# A nanobody against a CRISPR-associated endonuclease

The binder covered a surface made mostly of loops on a CRISPR-associated endonuclease: a central stretch mixing aliphatic and charged side chains, a C-terminal segment carrying aromatic rings, and the edge of an N-terminal helix.

Target sequence: MIKRKVTTDWIVRQIREGKAYRFYLTSDWQKVRDAKKAKEHYECERCRAVGKYSPCEAVHHKLYLKVRPDLALDINNLECLCKDCHYKEHHKYEPKKLKDEFAERW

Starting nanobody: EVQLVESGGRLVRTGGSLRLSCAASGRTSSIVKVGWFRQAPGKEREVVAAIHLLLDMAWHADFVKGRFTISRDNAKNTVYLQMNSLKPEDTAVYYCAALALGPKFKLKTYWGQGTQVTVSS

Predicted structure:
């Protein structure tokens, strides 16, 4: 666990050095992740939206770290996902549209 | 809302140079990335280069690498495409596009009107 104050400048430096994974090892991330899980009662938000229950297995950035590092610790930029929803998010189908390349590069 | 206006397109000879500008207005603080695209007659629109405004990192397509450079002004509301060693194949309408934060943490793409670049033999 990395016990430093996480700033946007620090995150940007980690990304530029190919070390974005270090953000997820910080205590600041773990605190906001745990707060988000509690806020959503430890359940998957996508399943809840369709009237189903699944436990939260992962907390996902809506605007991911490399797109908006300045929103990395904003609880409103986080979403609780179950195993299945988290898997679908990480393994999206890949015919890229021109505008999607902006969001997916880096 | 974000508005984009391209300028600088004109006729140049093979081997010449040209700099395109993309001026942004409106909710410019919401812009995350700016890209340059081009479309030649009868062809699909293709991405040429992009810049991430928070990371200050640029990407260039292989077909322009070493010849074209995307950059931005310190004022942050204008993005440029410097085009060197121009070839007739570079003839196209060049568009800038901005990827900006919309409502509910959704990203939206805004397009300029385009500027014509013509490279003569």
């Amino acid at each position: 666990m990395i016990k430093r104050k996480v700033t946007t400048d620090w995150i940007v430096r980690q990304i530029r050095e190919g070390k974005a994974y270090r953000f997820y090892l910080t205590s600041d991330w773990q605190k906001v992740r745990d707060a988000k899980k509690a806020k959503e009662h430890y359940e998957c938000e996508r399943c809840r939206a369709v009237g189903k229950y699944s436990p939260c297995e992962a907390v996902h950035h809506k605007l991911y770290l490399k797109v908006r590092p300045d929103l990395a610790l904003d609880i409103n930029n986080l979403e609780c996902l179950c195993k299945d929803c988290h898997y679908k998010e990480h393994h999206k189908y890949e015919p890229k549209k021109l505008k999607d390349e902006f969001a997916e590069r880096w | 809302e974000v508005q984009l206006v391209e300028s600088g397109g004109r006729l140049v000879r093979t081997g010449g140079s040209l700099r395109l500008s993309c001026a942004a207005s409106g909710r410019t603080s919401s812009i995350v990335k700016v890209g340059w695209f081009r479309q030649a007659p009868g062809k699909e629109r293709e991405v040429v280069a992009a810049i991430h405004l928070l990371l200050d990192m640029a990407w260039h397509a292989d077909f322009v690498k070493g010849r074209f450079t995307i950059s931005r002004d310190n004022a942050k509301n204008t993005v440029y495409l410097q085009m060197n060693s121009l070839k007739p194949e570079d003839t196209a309408v060049y568009y800038c596009a901005a990827l900006a934060l919309g409502p509910k943490f959704k990203l939206k793409t805004y397009w300029g009107q385009g500027t014509q670049v013509t490279v003569s033999s």

Residues are numbered sequentially along each chain, not by an antibody scheme. All structures and outcomes here were computed, and none was checked by experiment. Each candidate was compared with the parent sequence, meaning the best design at that point.

## CDR3 and CDR2 against the target loops

If tested, L99F should come out far behind the parent sequence. In CDR3, L99 had rested against target F102 and A103, and with phenylalanine there the complex could not be modelled reliably. The larger, rigid ring may not have fitted beside the target's own.

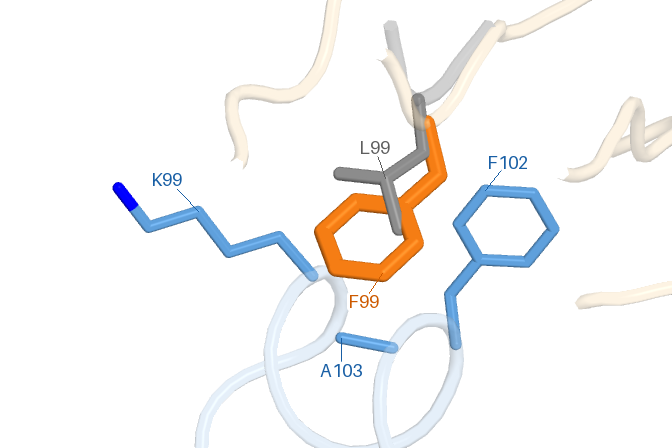
L99F, with the old side chain in gray, the new one in orange, and target K99, F102 and A103 in blue. Only one of the repeated predictions is pictured each time, with dashes for its possible hydrogen bonds; some don't hold up in repeat predictions, and the text doesn't count them.

Assessed for binding to the target, the L54A candidate was predicted to hold much less strongly than the parent sequence. L54 in CDR2 had lain against target R68 and P69, and the alanine variant found no dependable placement. A methyl group was probably too short to cover the proline ring and the arginine's aliphatic stem.

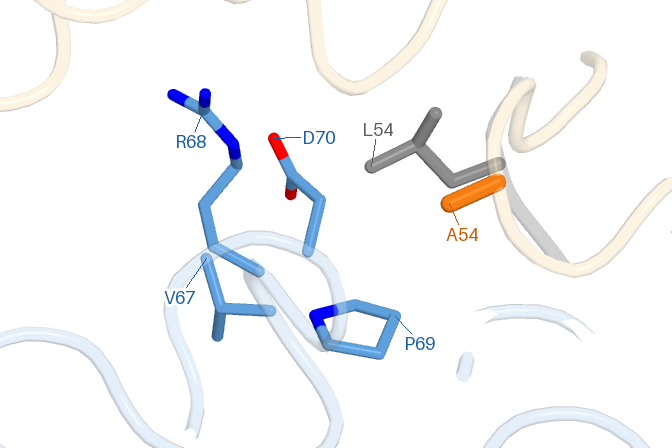
L54A beside target V67, R68, P69 and D70.

On this prediction, L54F, L99V and T109D together would make binding much weaker. The mutations replaced the leucines facing target R68/P69 and F102/A103, and put a charge on a CDR3 position that had only grazed target K99. No trustworthy complex emerged, and the loss could not be assigned to any one change.

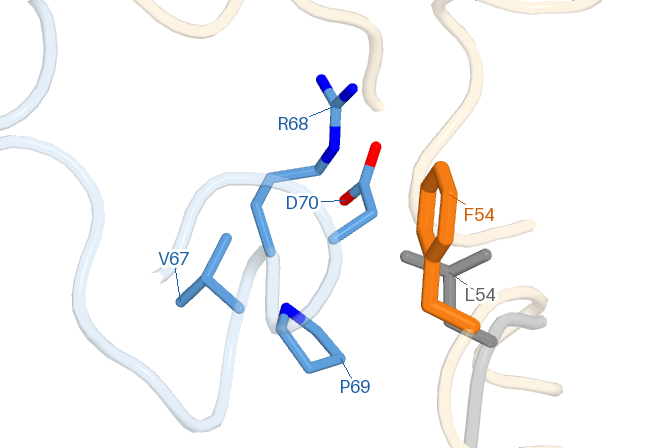
L54F beside target V67, R68, P69 and D70.

The main finding for L101A was that it strengthened the modelled interaction. This CDR3 leucine had only brushed target L63, R68 and L71. Alanine stayed in light contact with the first two, while binder L107 gained packing against target V67. Removing bulk may have let the loop settle closer. L101A was carried into the parent sequence.

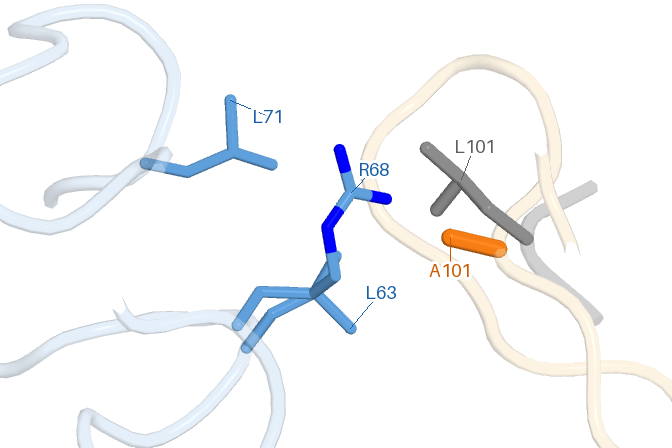
L101A near target L63, R68 and L71.

In a test, L99I should finish about level with the new parent sequence. Isoleucine met target F102 as leucine had, suggesting that an aliphatic side chain of the same size could serve. Binder F37 picked up contact with target L98, and binder M57 with target W106, without a clear net benefit. L99 was kept.

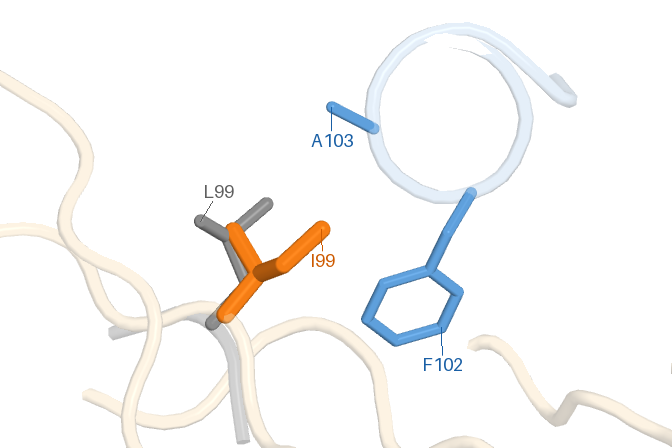
L99I beside target F102 and A103.

When binding was computed for A101W, the candidate bound far less strongly than the parent sequence. Alanine had sat at the fringe of target L63 and R68, and with tryptophan no binding arrangement was convincing. The indole probably needed more room than this edge offered.

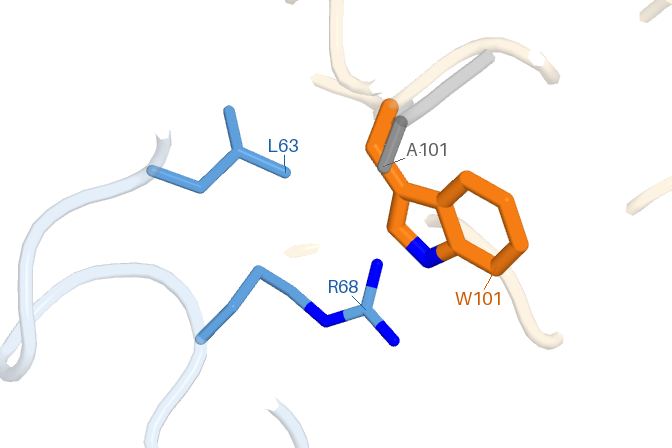
A101W near target L63 and R68.

By the same kind of prediction, A101F would make binding much weaker. Alanine's light touch on target L63 and R68 again gave way to an uncertain complex. With alanine ahead of leucine and both aromatics far behind, a size limit at binder position 101 was the simplest reading.

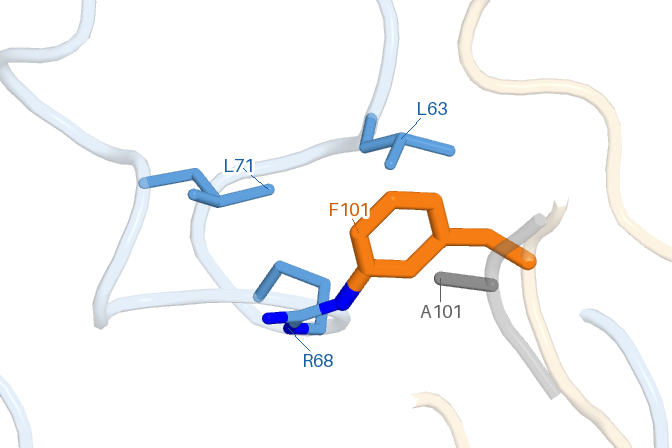
A101F near target L63, R68 and L71.

## Around the target's central loop

The point to note about V32I, V34I and P103S was that together they weakened the predicted interaction. In CDR1, I32 kept valine's contacts with target V67 and R68, and I34 just reached target W106. Position 103 in CDR3 made no lasting contact as either proline or serine. These contacts did not explain the decline, and the mutations were dropped.

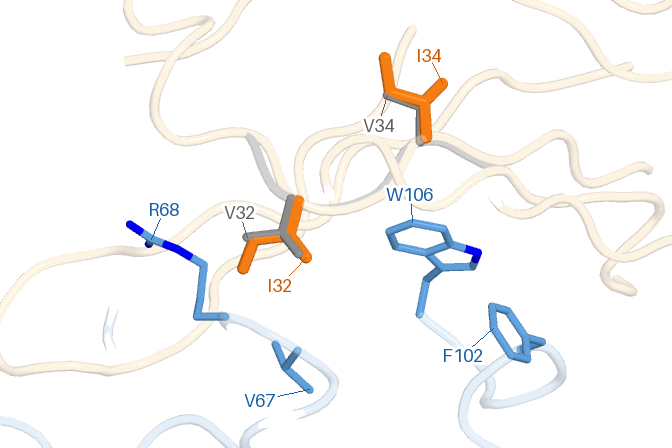
V32I and V34I with target V67, R68, F102 and W106.

A candidate combining G35V, L54V and F105E should, if tested, fall far behind the parent sequence. It could not be placed on the target with confidence. F105 in CDR3 had nestled among target K62, L63, L71, N76 and N77, where a carboxylate would probably be a poor partner for the leucines. However, G35 in CDR1 had skimmed target F102 and binder L54 had covered target R68 and P69, so any of the three could have contributed.

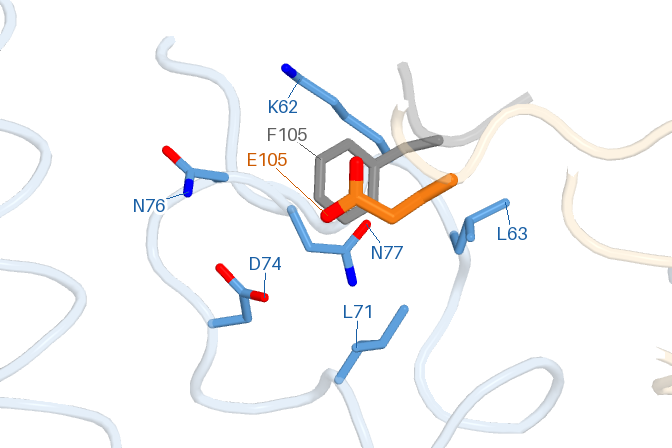
F105E, laid onto the parent sequence's pose, among target K62, L63, L71, D74, N76 and N77.

Evaluated alone, L54V was predicted to bind the target much less strongly than the parent sequence. Valine still touched target P69 but no longer R68, and binder H52 lost its hydrogen bond to the backbone of target V67. As with alanine, the shorter side chain seemed to lack the reach needed to seat CDR2. L54 stayed.

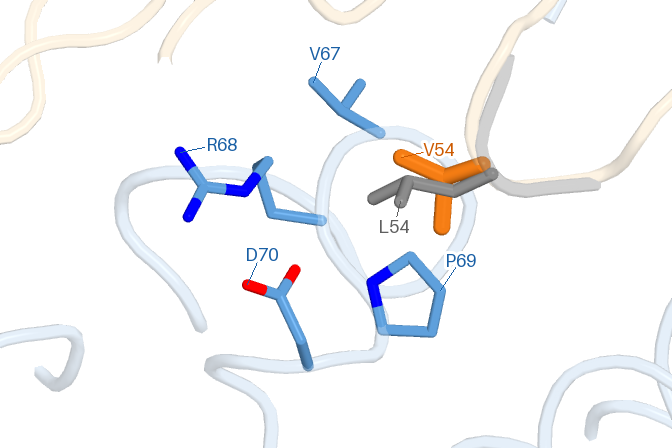
L54V beside target V67, R68, P69 and D70.

According to the prediction, A58T, K104D and F105Y together would make binding stronger. Y105 preserved the ring's contacts with target K62, L63, L71, N76 and N77, and added packing and a hydrogen bond to target D74. Position 58 in CDR2 still only grazed target W106, and position 104 in CDR3 still had no stable partner. Elsewhere, binder F37 gained packing against target L98, and binder A101 against target L63. The tyrosine hydroxyl meeting a carboxylate was a plausible cause, although it was not isolated. All three mutations entered the parent sequence.

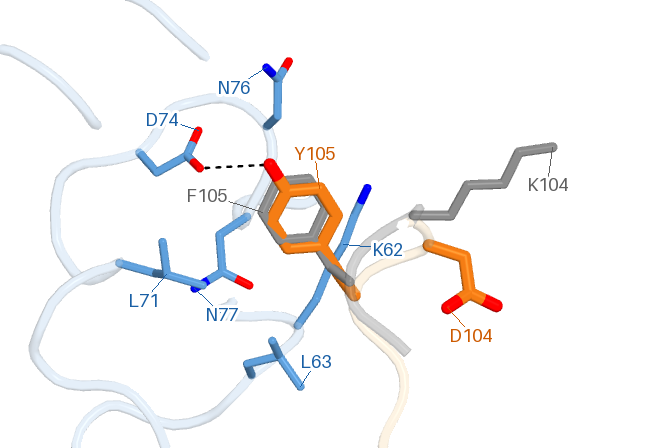
F105Y and K104D with target K62, L63, L71, D74, N76 and N77.

What mattered about G102T was that it strengthened the computed interaction. Neither residue at this CDR3 position held a steady contact, but the binder shifted along the target's C-terminal segment. Binder K33 moved its hydrogen bond from the backbone of target A103 to that of E101, binder V47 moved from target L98 to K99, and binder W59 from target R105 to A103. Threonine is less flexible than glycine and may have acted indirectly through loop shape. G102T was carried forward.

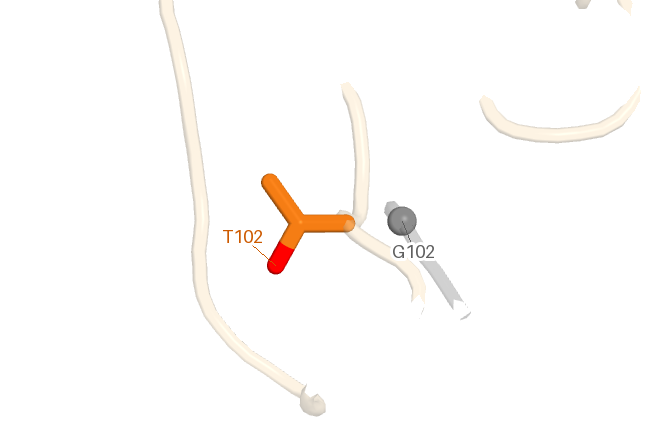
G102T, with no target residue close enough to be drawn.

## The CDRs across the target's loops and helix

Tested alone, V32I should come out behind the parent sequence. Isoleucine still lay against target V67 and R68, but the preceding shift was partly undone. Binder K33 bonded to the backbone of target F102 and A103 instead of E101, binder W59 returned from target A103 to R105, and binder V47 lost target K99. The extra carbon may have nudged CDR1 out of position, and V32 was kept.

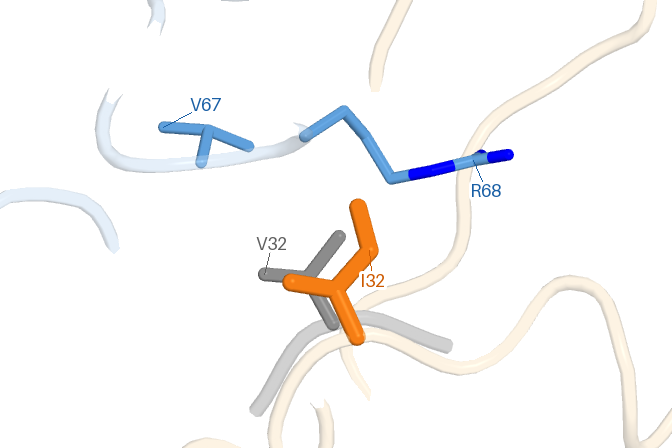
V32I against target V67 and R68.

With V32I, T58A and Y105F combined, modelled binding to the target was far weaker than for the parent sequence. I32 kept its neighbours, but A58 lost the faint touch on target W106, and F105 lost both packing and hydrogen bonding to target D74. Binder V47, W59 and L107 also let go of target K99, W106 and V67, respectively. The drop exceeded that of V32I alone, suggesting that binder Y105, T58 or both were useful.

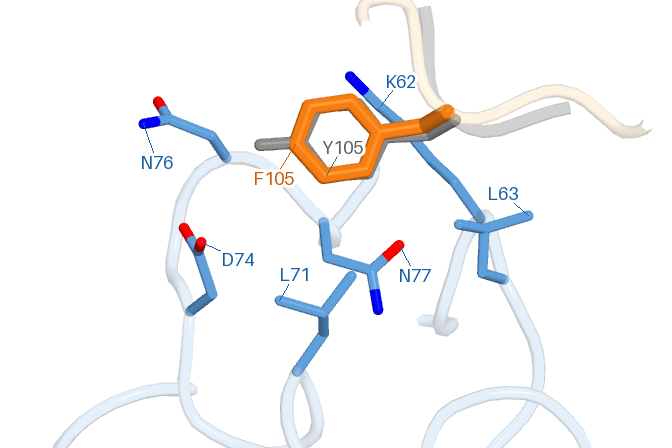
Y105F among target K62, L63, L71, D74, N76 and N77.

As predicted here, L55G would make binding much weaker. L55 in CDR2 had covered V12 and I15 on the target helix. Glycine retained the backbone hydrogen bond to target R16 but had no side chain for that hydrophobic patch. Binder M57 reached target I15, yet binder D56 lost its backbone bond to target R16, and binder L54 and V47 lost target R68 and K99, respectively. The leucine appeared to brace its neighbours, and it was retained.

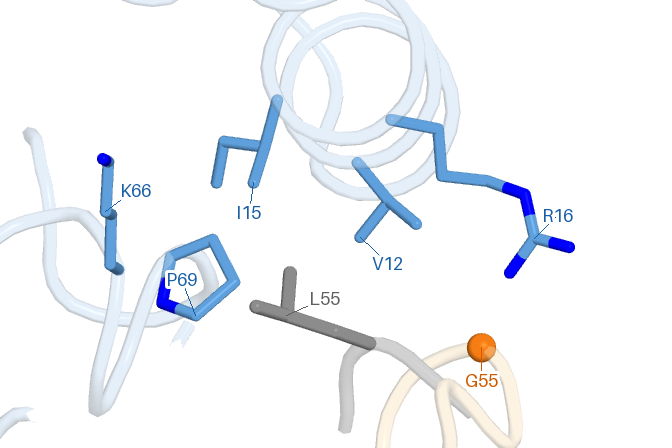
L55G with target V12, I15, R16, K66 and P69.

The thing to know about V32E was that it greatly weakened the predicted interaction. Glutamate still lay against target V67 and R68, but no salt bridge to the arginine appeared. Binder K33 switched from the backbone of target E101 to F102, binder W59 slid from target A103 to R105, and binder V47 lost target K99. The resemblance to V32I suggested that larger side chains fitted poorly here, perhaps with an added cost for partly burying a charge. The parent sequence was unchanged.

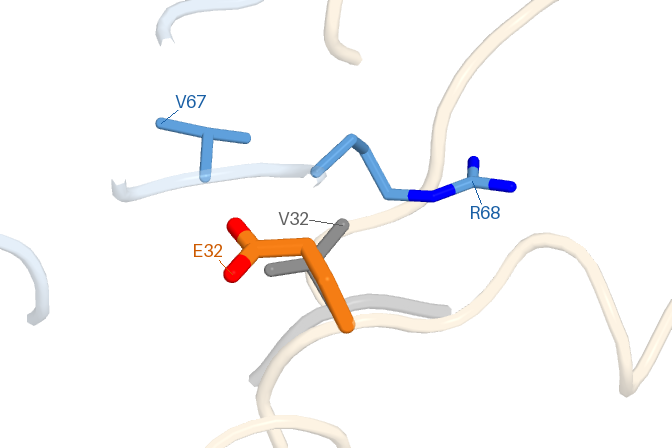
V32E against target V67 and R68.

## The whole interface

The best design carried A58T, L101A, G102T, K104D and F105Y. It was predicted to bind far better than the starting nanobody, with moderate confidence in the modelled interface.

Final nanobody: EVQLVESGGRLVRTGGSLRLSCAASGRTSSIVKVGWFRQAPGKEREVVAAIHLLLDMTWHADFVKGRFTISRDNAKNTVYLQMNSLKPEDTAVYYCAALAATPDYKLKTYWGQGTQVTVSS

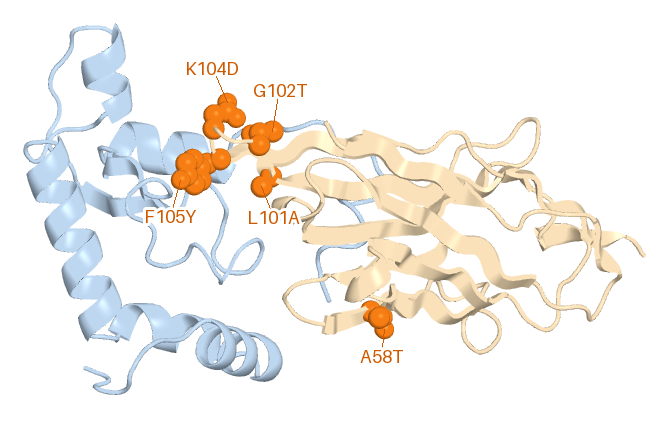
The final complex, with the target in pale blue, the binder in pale orange, and side chains that differ from the start as orange spheres.

The predictions favored a binder that covered three patches. On the target helix, they favored leucine at binder position 55 over target V12 and I15, with backbone hydrogen bonds to target R16. On the central loop, they favored binder V32 and L54 against target V67 to P69, binder H52 bonded to the backbone, and an aromatic ring at binder position 105, probably best as a tyrosine reaching target D74. On the C-terminal segment, leucine or isoleucine at binder position 99 suited target F102, while binder F37 covered target L98 and binder M57 and W59 met target W106. Within CDR3, a small residue at 101 and threonine rather than glycine at 102 were preferred.

The predictions argued against aromatics at binder positions 99 and 101, shortening the leucines at 54 and 55, and placing a larger or acidic side chain at 32.